The binder covers a mostly helical face of a UPF0033 domain-containing protein from candidate division MSBL1. This surface consists of a short loop, the helix that follows it, and one side of a second, lysine-rich helix. The binder is a nanobody, with three variable loops (CDR1 to CDR3) on a supporting framework.

Target sequence: MSEKASEDKKSIDATGYVCPYPAMLALDALKKLPAGGVLEVTVDNPPSVENIPHKVESKGYKVEKVDEIGEKLWKITIRKQAE

Starting nanobody: QVQLQESGGGLVQAGGSLRLSCAASGSISGFDILGWYRQAPGKQRELVAVIFSGRGQSADSVKGRFTISRDNAKNTVYLQMDSLRPEDTAVYYCNAMNLDDLLDEYWGQGTQVTVSS

The two are predicted to dock like this:
Amino acid sequence: MSEKASEDKKSIDATGYVCPYPAMLALDALKKLPAGGVLEVTVDNPPSVENIPHKVESKGYKVEKVDEIGEKLWKITIRKQAE
Amino acid sequence: QVQLQESGGGLVQAGGSLRLSCAASGSISGFDILGWYRQAPGKQRELVAVIFSGRGQSADSVKGRFTISRDNAKNTVYLQMDSLRPEDTAVYYCNAMNLDDLLDEYWGQGTQVTVSS
């Protein structure tokens, strides 16, 4: 029985898209995420590594980390703060 | 300030086509990003297509079937929907925003698309 099953964590794959589509996918997923939840976004478009953090933080979400997980492959971890 | 109004929805047979329009009351030239979302009954809204700097991109579920375009002279953005499936049944919303302006996000009221099998 997973004790982590009740945490609201979602992963989306935004590879294969260029600006601004990955940021829009991330924002749309964050709007649907329960407060306090975490979104992981995978991107392969270098501008997204800067654009997504900028955009989501401007909307009040918090970028917790940006990991390079492969060649031209990044995972951006974003927290939706409890309101 | 800016109002968006969708039109062109309706009832269509599976395999058919529709073209949605989103007319703006103000100039859409002031927005960098124009997009279409949809919401099916009982489901959460999803991003369908975006156009930015003349490049359109569509969600994987509609890629190859839906095409977004804009006509600045007519102050309008379009969604051409081909090879429609019953799963495409939803209310379709247009959206406008600026890449750098975090407060200028505008939504239309939506237009119903119903695809019968």
């Amino acid at each position: 029985m997973s004790e982590k099953a009740s945490e609201d964590k979602k992963s989306i794959d935004a590879t294969g898209y260029v600006c601004p589509y990955p940021a829009m996918l991330a924002l749309d997923a964050l709007k649907k995420l329960p407060a306090g939840g975490v979104l992981e976004v995978t991107v392969d478009n270098p501008p997204s590594v800067e654009n997504i953090p900028h955009k989501v933080e401007s909307k009040g979400y918090k970028v917790e980390k940006v990991d390079e997980i492969g060649e031209k492959l990044w995972k951006i971890t974003i927290r939706k703060q409890a309101e | 300030q800016v109002q968006l109004q969708e039109s062109g929805g309706g009832l269509v047979q599976a395999g058919g086509s529709l073209r949605l329009s989103c007319a703006a009351s103000g100039s859409i030239s002031g927005f960098d990003i124009l997009g279409w979302y949809r919401q099916a009954p009982g489901k959460q809204r999803e991003l369908v297509a975006v156009i930015f700097s003349g490049r359109g991109q569509s969600a994987d579920s509609v890629k190859g079937r839906f095409t977004i375009s804009r006509d600045n002279a007519k102050n309008t953005v379009y969604l051409q929907m081909d090879s429609l499936r019953p799963e495409d049944t939803a209310v379709y919303y247009c959206n406008a925003m600026n890449l750098d302006d975090l407060l200028d996000e505008y939504w239309g009221q939506g237009t119903q698309v119903t695809v019968s099998s």

Residues are numbered sequentially along each chain, not by an antibody convention. All structures and effects on binding are computed estimates, presumably reasonable, and none has been measured.

At the start, the nanobody's CDR2 lies along target Tyr17 to Tyr21, while its Ile33, Leu47 and Val50 surround target Met24. Its Arg45 and Glu105 form salt bridges with target Asp28 and Lys31, respectively. Each trial makes substitutions in the baseline, the best nanobody up to that point.

## Trial 1: positions 33 and 101

Once Ile33Met and Asp101Gln are introduced, the nanobody is predicted to become a much weaker binder. Ile33 in CDR1 rests against target Pro20 and Met24, whereas Asp101 in CDR3 only grazes target Lys55. The variant has no reliable placement on the target, so the effects of losing a branched side chain and losing a charge cannot be separated.

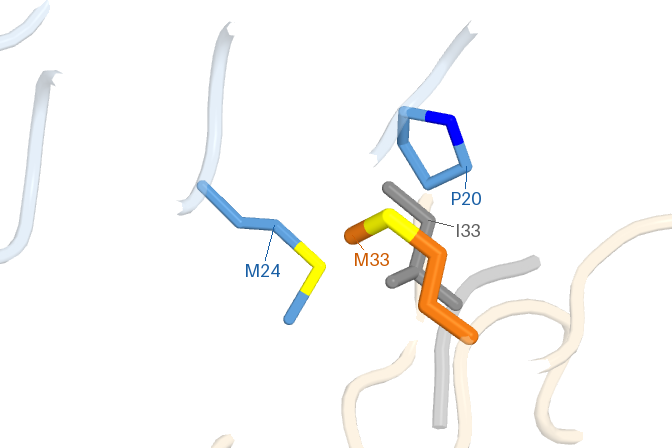
Ile33Met beside target Pro20 and Met24, with the old side chain gray, the new one orange and target residues blue. The close-ups each come from a single predicted structure, whose polar contacts are dashed; only those that persist from model to model count as bonds in the text.

## Trial 2: position 99

With Leu99Trp in CDR3, predicted binding goes up sharply. Leucine only skims target Pro20 and Lys55. Tryptophan lies against both, reaches target Cys19, Ala23 and Asn51, and hydrogen-bonds to Lys55 through its main chain. The broad indole ring probably fills space between the helices that leucine leaves open. This variant becomes the baseline.

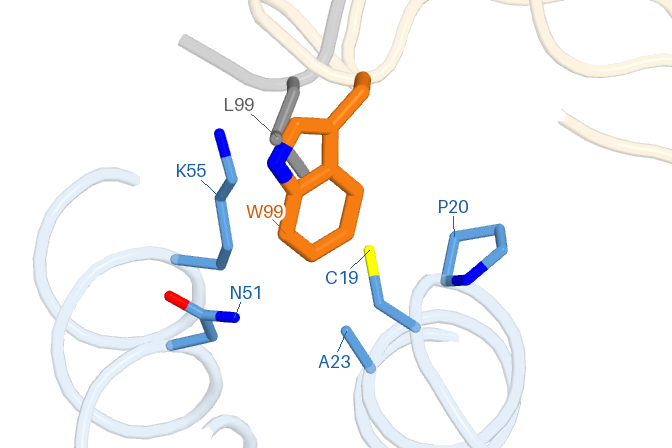
Leu99Trp with target Cys19, Pro20, Ala23, Asn51 and Lys55.

## Trial 3: position 59

The computed effect of Ala59Trp on binding is a large reduction. Ala59 in CDR2 makes a main-chain hydrogen bond to target Tyr21, and with tryptophan no dependable complex emerges. Where the backbone approaches the target this closely, there may be no room for so large a ring.

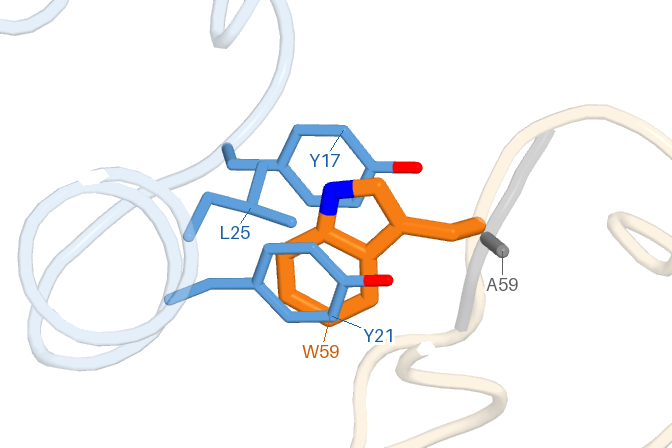
Ala59Trp, laid onto the earlier design's pose, with target Tyr17, Tyr21 and Leu25.

## Trial 4: positions 59 and 97

With Ala59Asp and Met97Leu in place, the nanobody is expected to bind more tightly. Asp59 keeps the main-chain bond to target Tyr21. In CDR3, Leu97 brushes target Met24, where methionine has no stable contact, and the binder's Val50 regains contact with target Pro20. Closer nonpolar packing may contribute, but neither substitution can be credited alone. Both are carried forward.

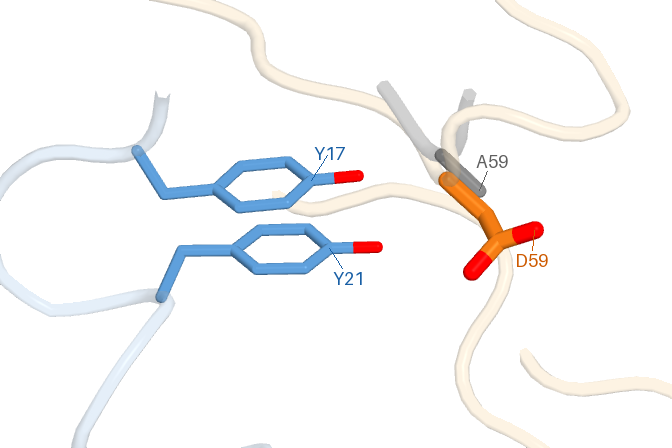
Ala59Asp with target Tyr17 and Tyr21.

## Trial 5: positions 33, 97 and 102

If Ile33Met, Leu97Tyr and Leu102Phe are made together, modelled binding falls steeply. Met33 preserves the contacts of isoleucine, but Tyr97 loses its light touch on target Met24. In CDR3, Phe102 keeps target Lys55 and trades Leu27 for Lys59. The binder's Arg55 and Leu103 separate from target Val18 and Lys59, respectively. The new rings may displace CDR3, although Ile33Met, shared with trial 1, is also a possible cause.

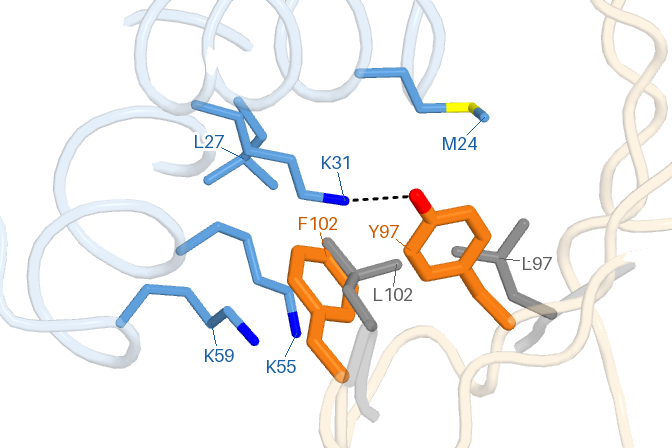
Leu102Phe and Leu97Tyr with target Met24, Leu27, Lys55 and Lys59.

## Trial 6: positions 97 and 103

Judged against the baseline, Leu97Phe and Leu103Gln reduce predicted binding. Phe97 sits more fully on target Met24, but Gln103 retains little of leucine's contact with target Lys59. In CDR2, Val50 loses target Pro20 and Phe52 loses target Cys19, suggesting that the local gain comes at the expense of neighboring packing.

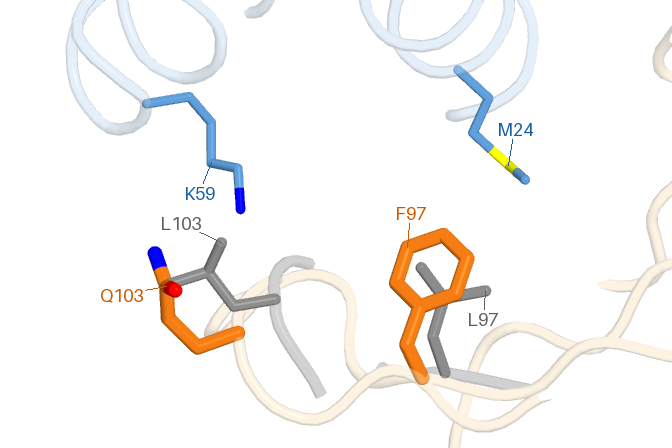
Leu97Phe and Leu103Gln with target Met24 and Lys59.

## Trial 7: positions 50, 52 and 58

Once Val50Phe, Phe52Met and Ser58His enter CDR2, the binder is predicted to be far weaker. In the baseline, Val50 nestles against target Pro20, Tyr21 and Met24, Phe52 covers target Cys19 and Pro20, and the Ser58 backbone bonds to target Tyr17. The variant cannot be positioned with confidence. Crowding at position 50 is plausible, but is not isolated here.

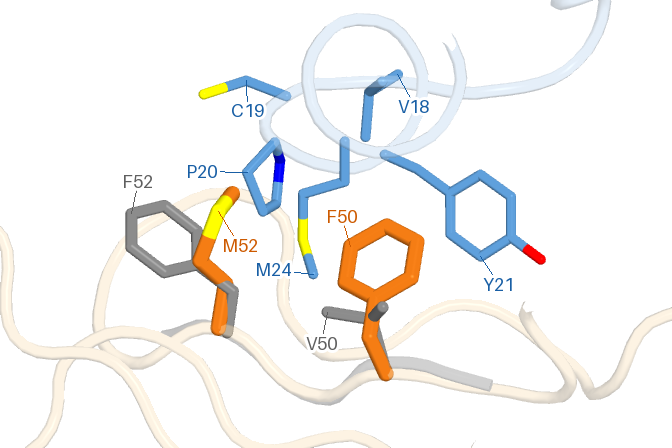
Val50Phe and Phe52Met, laid onto the earlier design's pose, with target Cys19, Pro20, Tyr21 and Met24.

## Trial 8: positions 58, 102 and 103

With Ser58Phe, Leu102Met and Leu103Asp, predicted binding goes up. Phe58 keeps the main-chain bond to target Tyr17, Met102 keeps target Leu27 and Lys55, and Asp103 adds a salt bridge to target Lys59. Elsewhere, the binder's Tyr37 reaches target Met24 and its Gln57 bonds to the target Cys19 backbone, while its Asp60 side chain loses a bond to Tyr17. The gain cannot be assigned to one change, and all three join the baseline.

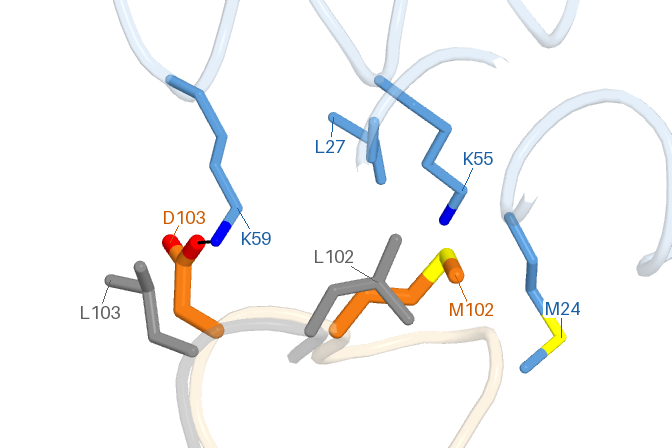
Leu102Met and Leu103Asp with target Leu27, Lys55 and Lys59.

## Trial 9: positions 57 and 59

The modelled effect of Gln57Met and Asp59Leu is a reduction in binding. Met57 still lies along target Tyr17, Val18 and Tyr21, but cannot replace glutamine's hydrogen bonds to the backbone of target Val18 and Cys19. Leu59 keeps its main-chain bond, while the binder's Tyr37 loses target Met24. The missing amide is a likely contributor, though the substitutions are not tested separately.

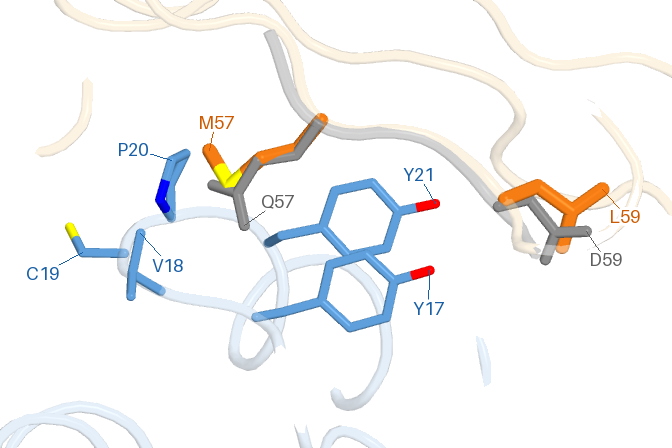
Gln57Met and Asp59Leu with target Tyr17, Val18, Cys19 and Tyr21.

## Trial 10: position 55

After Arg55Gln in CDR2, the nanobody is predicted to bind about as tightly as before. Arginine leans on target Val18, which glutamine only brushes. Neither that contact nor the positive charge appears to matter much, and the baseline keeps arginine.

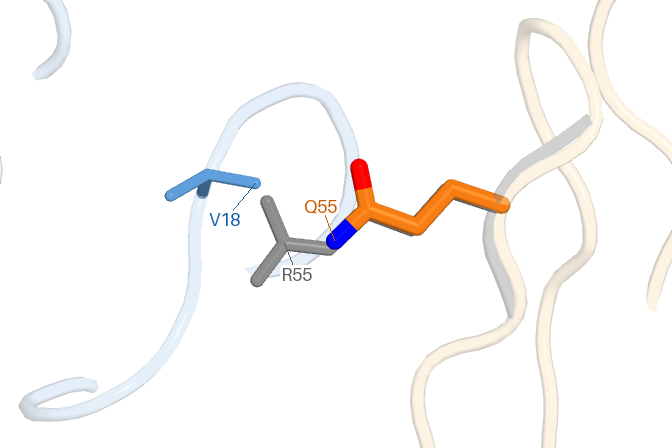
Arg55Gln beside target Val18.

## Trial 11: position 55

If Arg55Thr is made, expected binding stays essentially level. The shorter threonine has no persistent contact with target Val18 or any other target residue, which supports a peripheral role for this position. The baseline is unchanged.

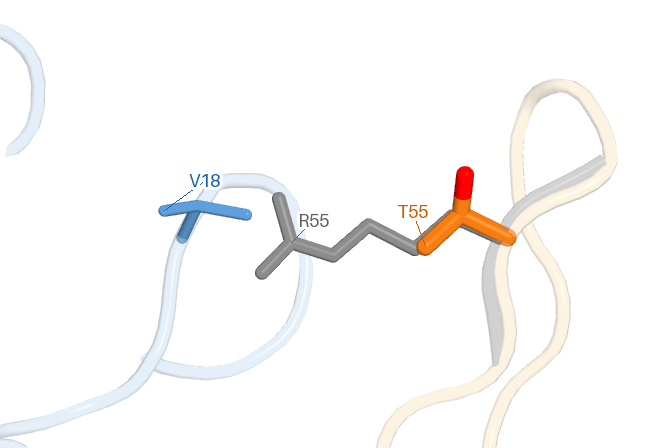
Arg55Thr beside target Val18.

## Trial 12: positions 50, 100 and 102

The predicted effect of Val50Phe, Asp100Gln and Met102Trp is a large loss of binding. Phe50 keeps target Met24 but gives up Pro20 and Tyr21, and the binder's Tyr37 loses Met24. Gln100, like aspartate, only grazes target Lys55. Trp102 adds packing with target Ala23 and Met24 and a main-chain bond to target Lys59. These additions apparently cannot offset the disturbance around position 50, and may contribute to it.

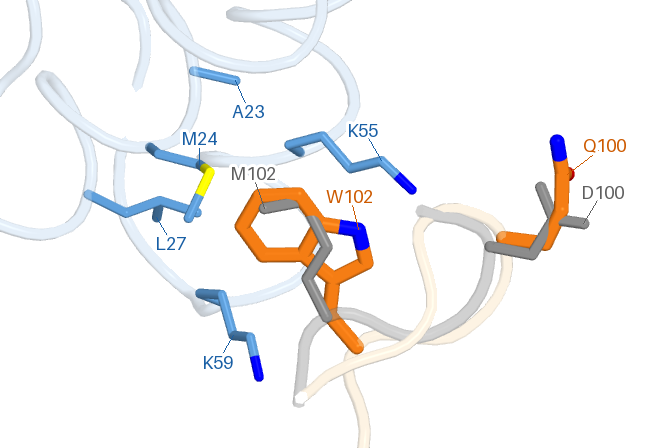
Met102Trp and Asp100Gln with target Ala23, Met24, Leu27, Lys55 and Lys59.

## Trial 13: position 103

Once Asp103Leu restores the original residue, the binder is computed to be neither appreciably tighter nor weaker. Leucine stays against target Lys59 without the salt bridge. That ion pair therefore probably does not explain the gain in trial 8, perhaps because water competes for exposed charges. Asp103 remains in the baseline.

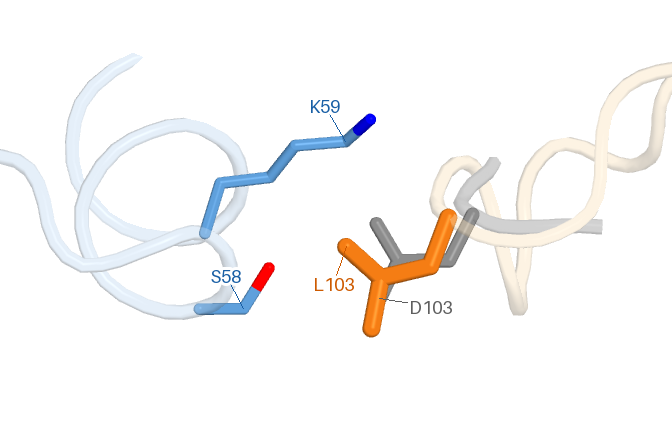
Asp103Leu with target Ser58 and Lys59.

## Trial 14: positions 58, 97 and 99

With Phe58Tyr, Leu97Gly and Trp99Tyr, predicted binding goes down. Tyr58 keeps the bond to target Tyr17, while Gly97 no longer reaches target Met24. Tyr99 hydrogen-bonds to target Asn51 but loses tryptophan's packing against Asn51 and Ala23. The binder's Tyr37 and Val50 also lose target Met24 and Pro20, respectively. Together, the smaller residues seem to leave this nonpolar patch less well covered.

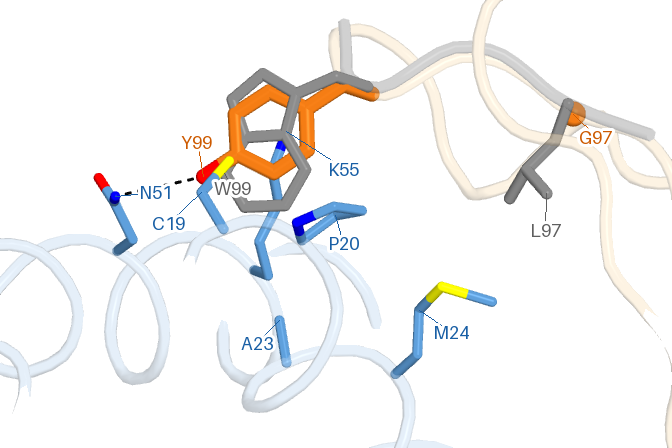
Trp99Tyr and Leu97Gly with target Pro20, Ala23, Met24 and Asn51.

## Trial 15: positions 50, 59 and 95

Relative to the baseline, Val50Glu, Asp59Lys and Asn95Arg greatly reduce modelled binding. Glu50 keeps target Pro20 but loses Tyr21 and Met24, and Lys59 of the binder no longer bonds to Tyr21. Arg95 in CDR3 presses on target Met24, which asparagine only skims, and forms a salt bridge with target Asp28. Framework Gln44 and Arg45 release target Lys32. Placing charges against a nonpolar patch probably costs more than the new ion pair returns.

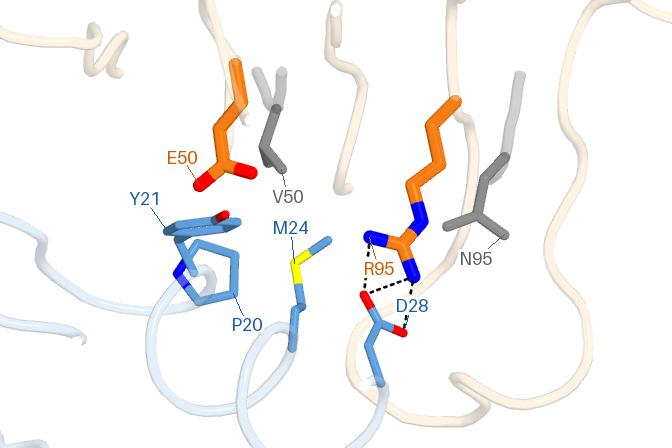
Val50Glu and Asn95Arg with target Pro20, Tyr21, Met24 and Asp28.

## Trial 16: positions 50 and 57

With Val50Tyr and Gln57Val, the nanobody is predicted to become a far weaker binder. No credible bound arrangement is found. Tyrosine may overfill the space beside target Pro20, Tyr21 and Met24, and valine cannot supply glutamine's bonds to the target backbone. Either change could be responsible.

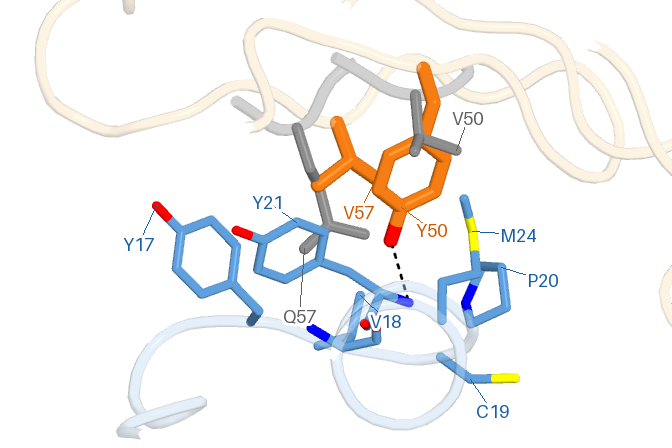
Gln57Val and Val50Tyr, laid onto the earlier design's pose, with target Val18, Cys19, Pro20, Tyr21 and Met24.

## The final design and its target

The best design is that of trial 8, carrying Ser58Phe, Ala59Asp, Met97Leu, Leu99Trp, Leu102Met and Leu103Asp. Its interface is modelled with confidence, and it is predicted to bind far better than the starting nanobody.

Final sequence: QVQLQESGGGLVQAGGSLRLSCAASGSISGFDILGWYRQAPGKQRELVAVIFSGRGQFDDSVKGRFTISRDNAKNTVYLQMDSLRPEDTAVYYCNALNWDDMDDEYWGQGTQVTVSS

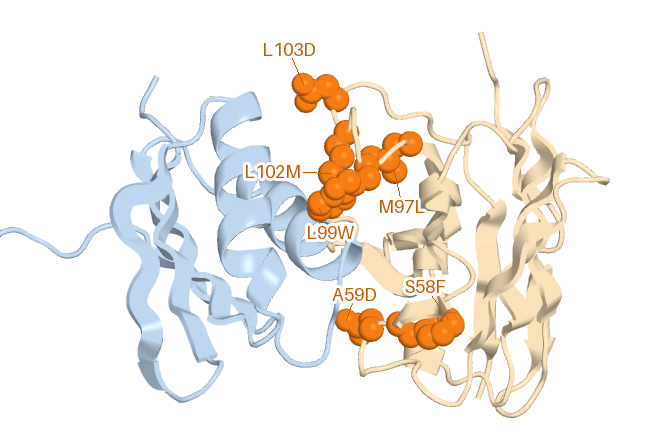
The final complex, with the target pale blue, the binder pale orange and side chains that differ from the start as orange spheres.

The predictions favor close nonpolar coverage of target Pro20, Tyr21, Ala23 and Met24. The clearest preference is tryptophan at binder position 99, spanning the two helices. Nearby, they favor keeping Ile33, Leu97 and Phe52, with a compact hydrophobe at position 50. Every variant with an aromatic or charged residue at 50 fares much worse, although each carries other substitutions.

Along the target's loop, the predictions favor the hydrogen-bonding amide of binder Gln57 and the main-chain bonds of positions 58 to 60, with a small residue such as aspartate or alanine at 59. Leucine or methionine at binder position 102 suits target Leu27 and Lys55, while positions 55 and 103 tolerate some change.

The changes to avoid appear to be tryptophan at binder position 59, bulk or charge at 50, and added rings or salt bridges that come at the expense of packing on the target's nonpolar patch.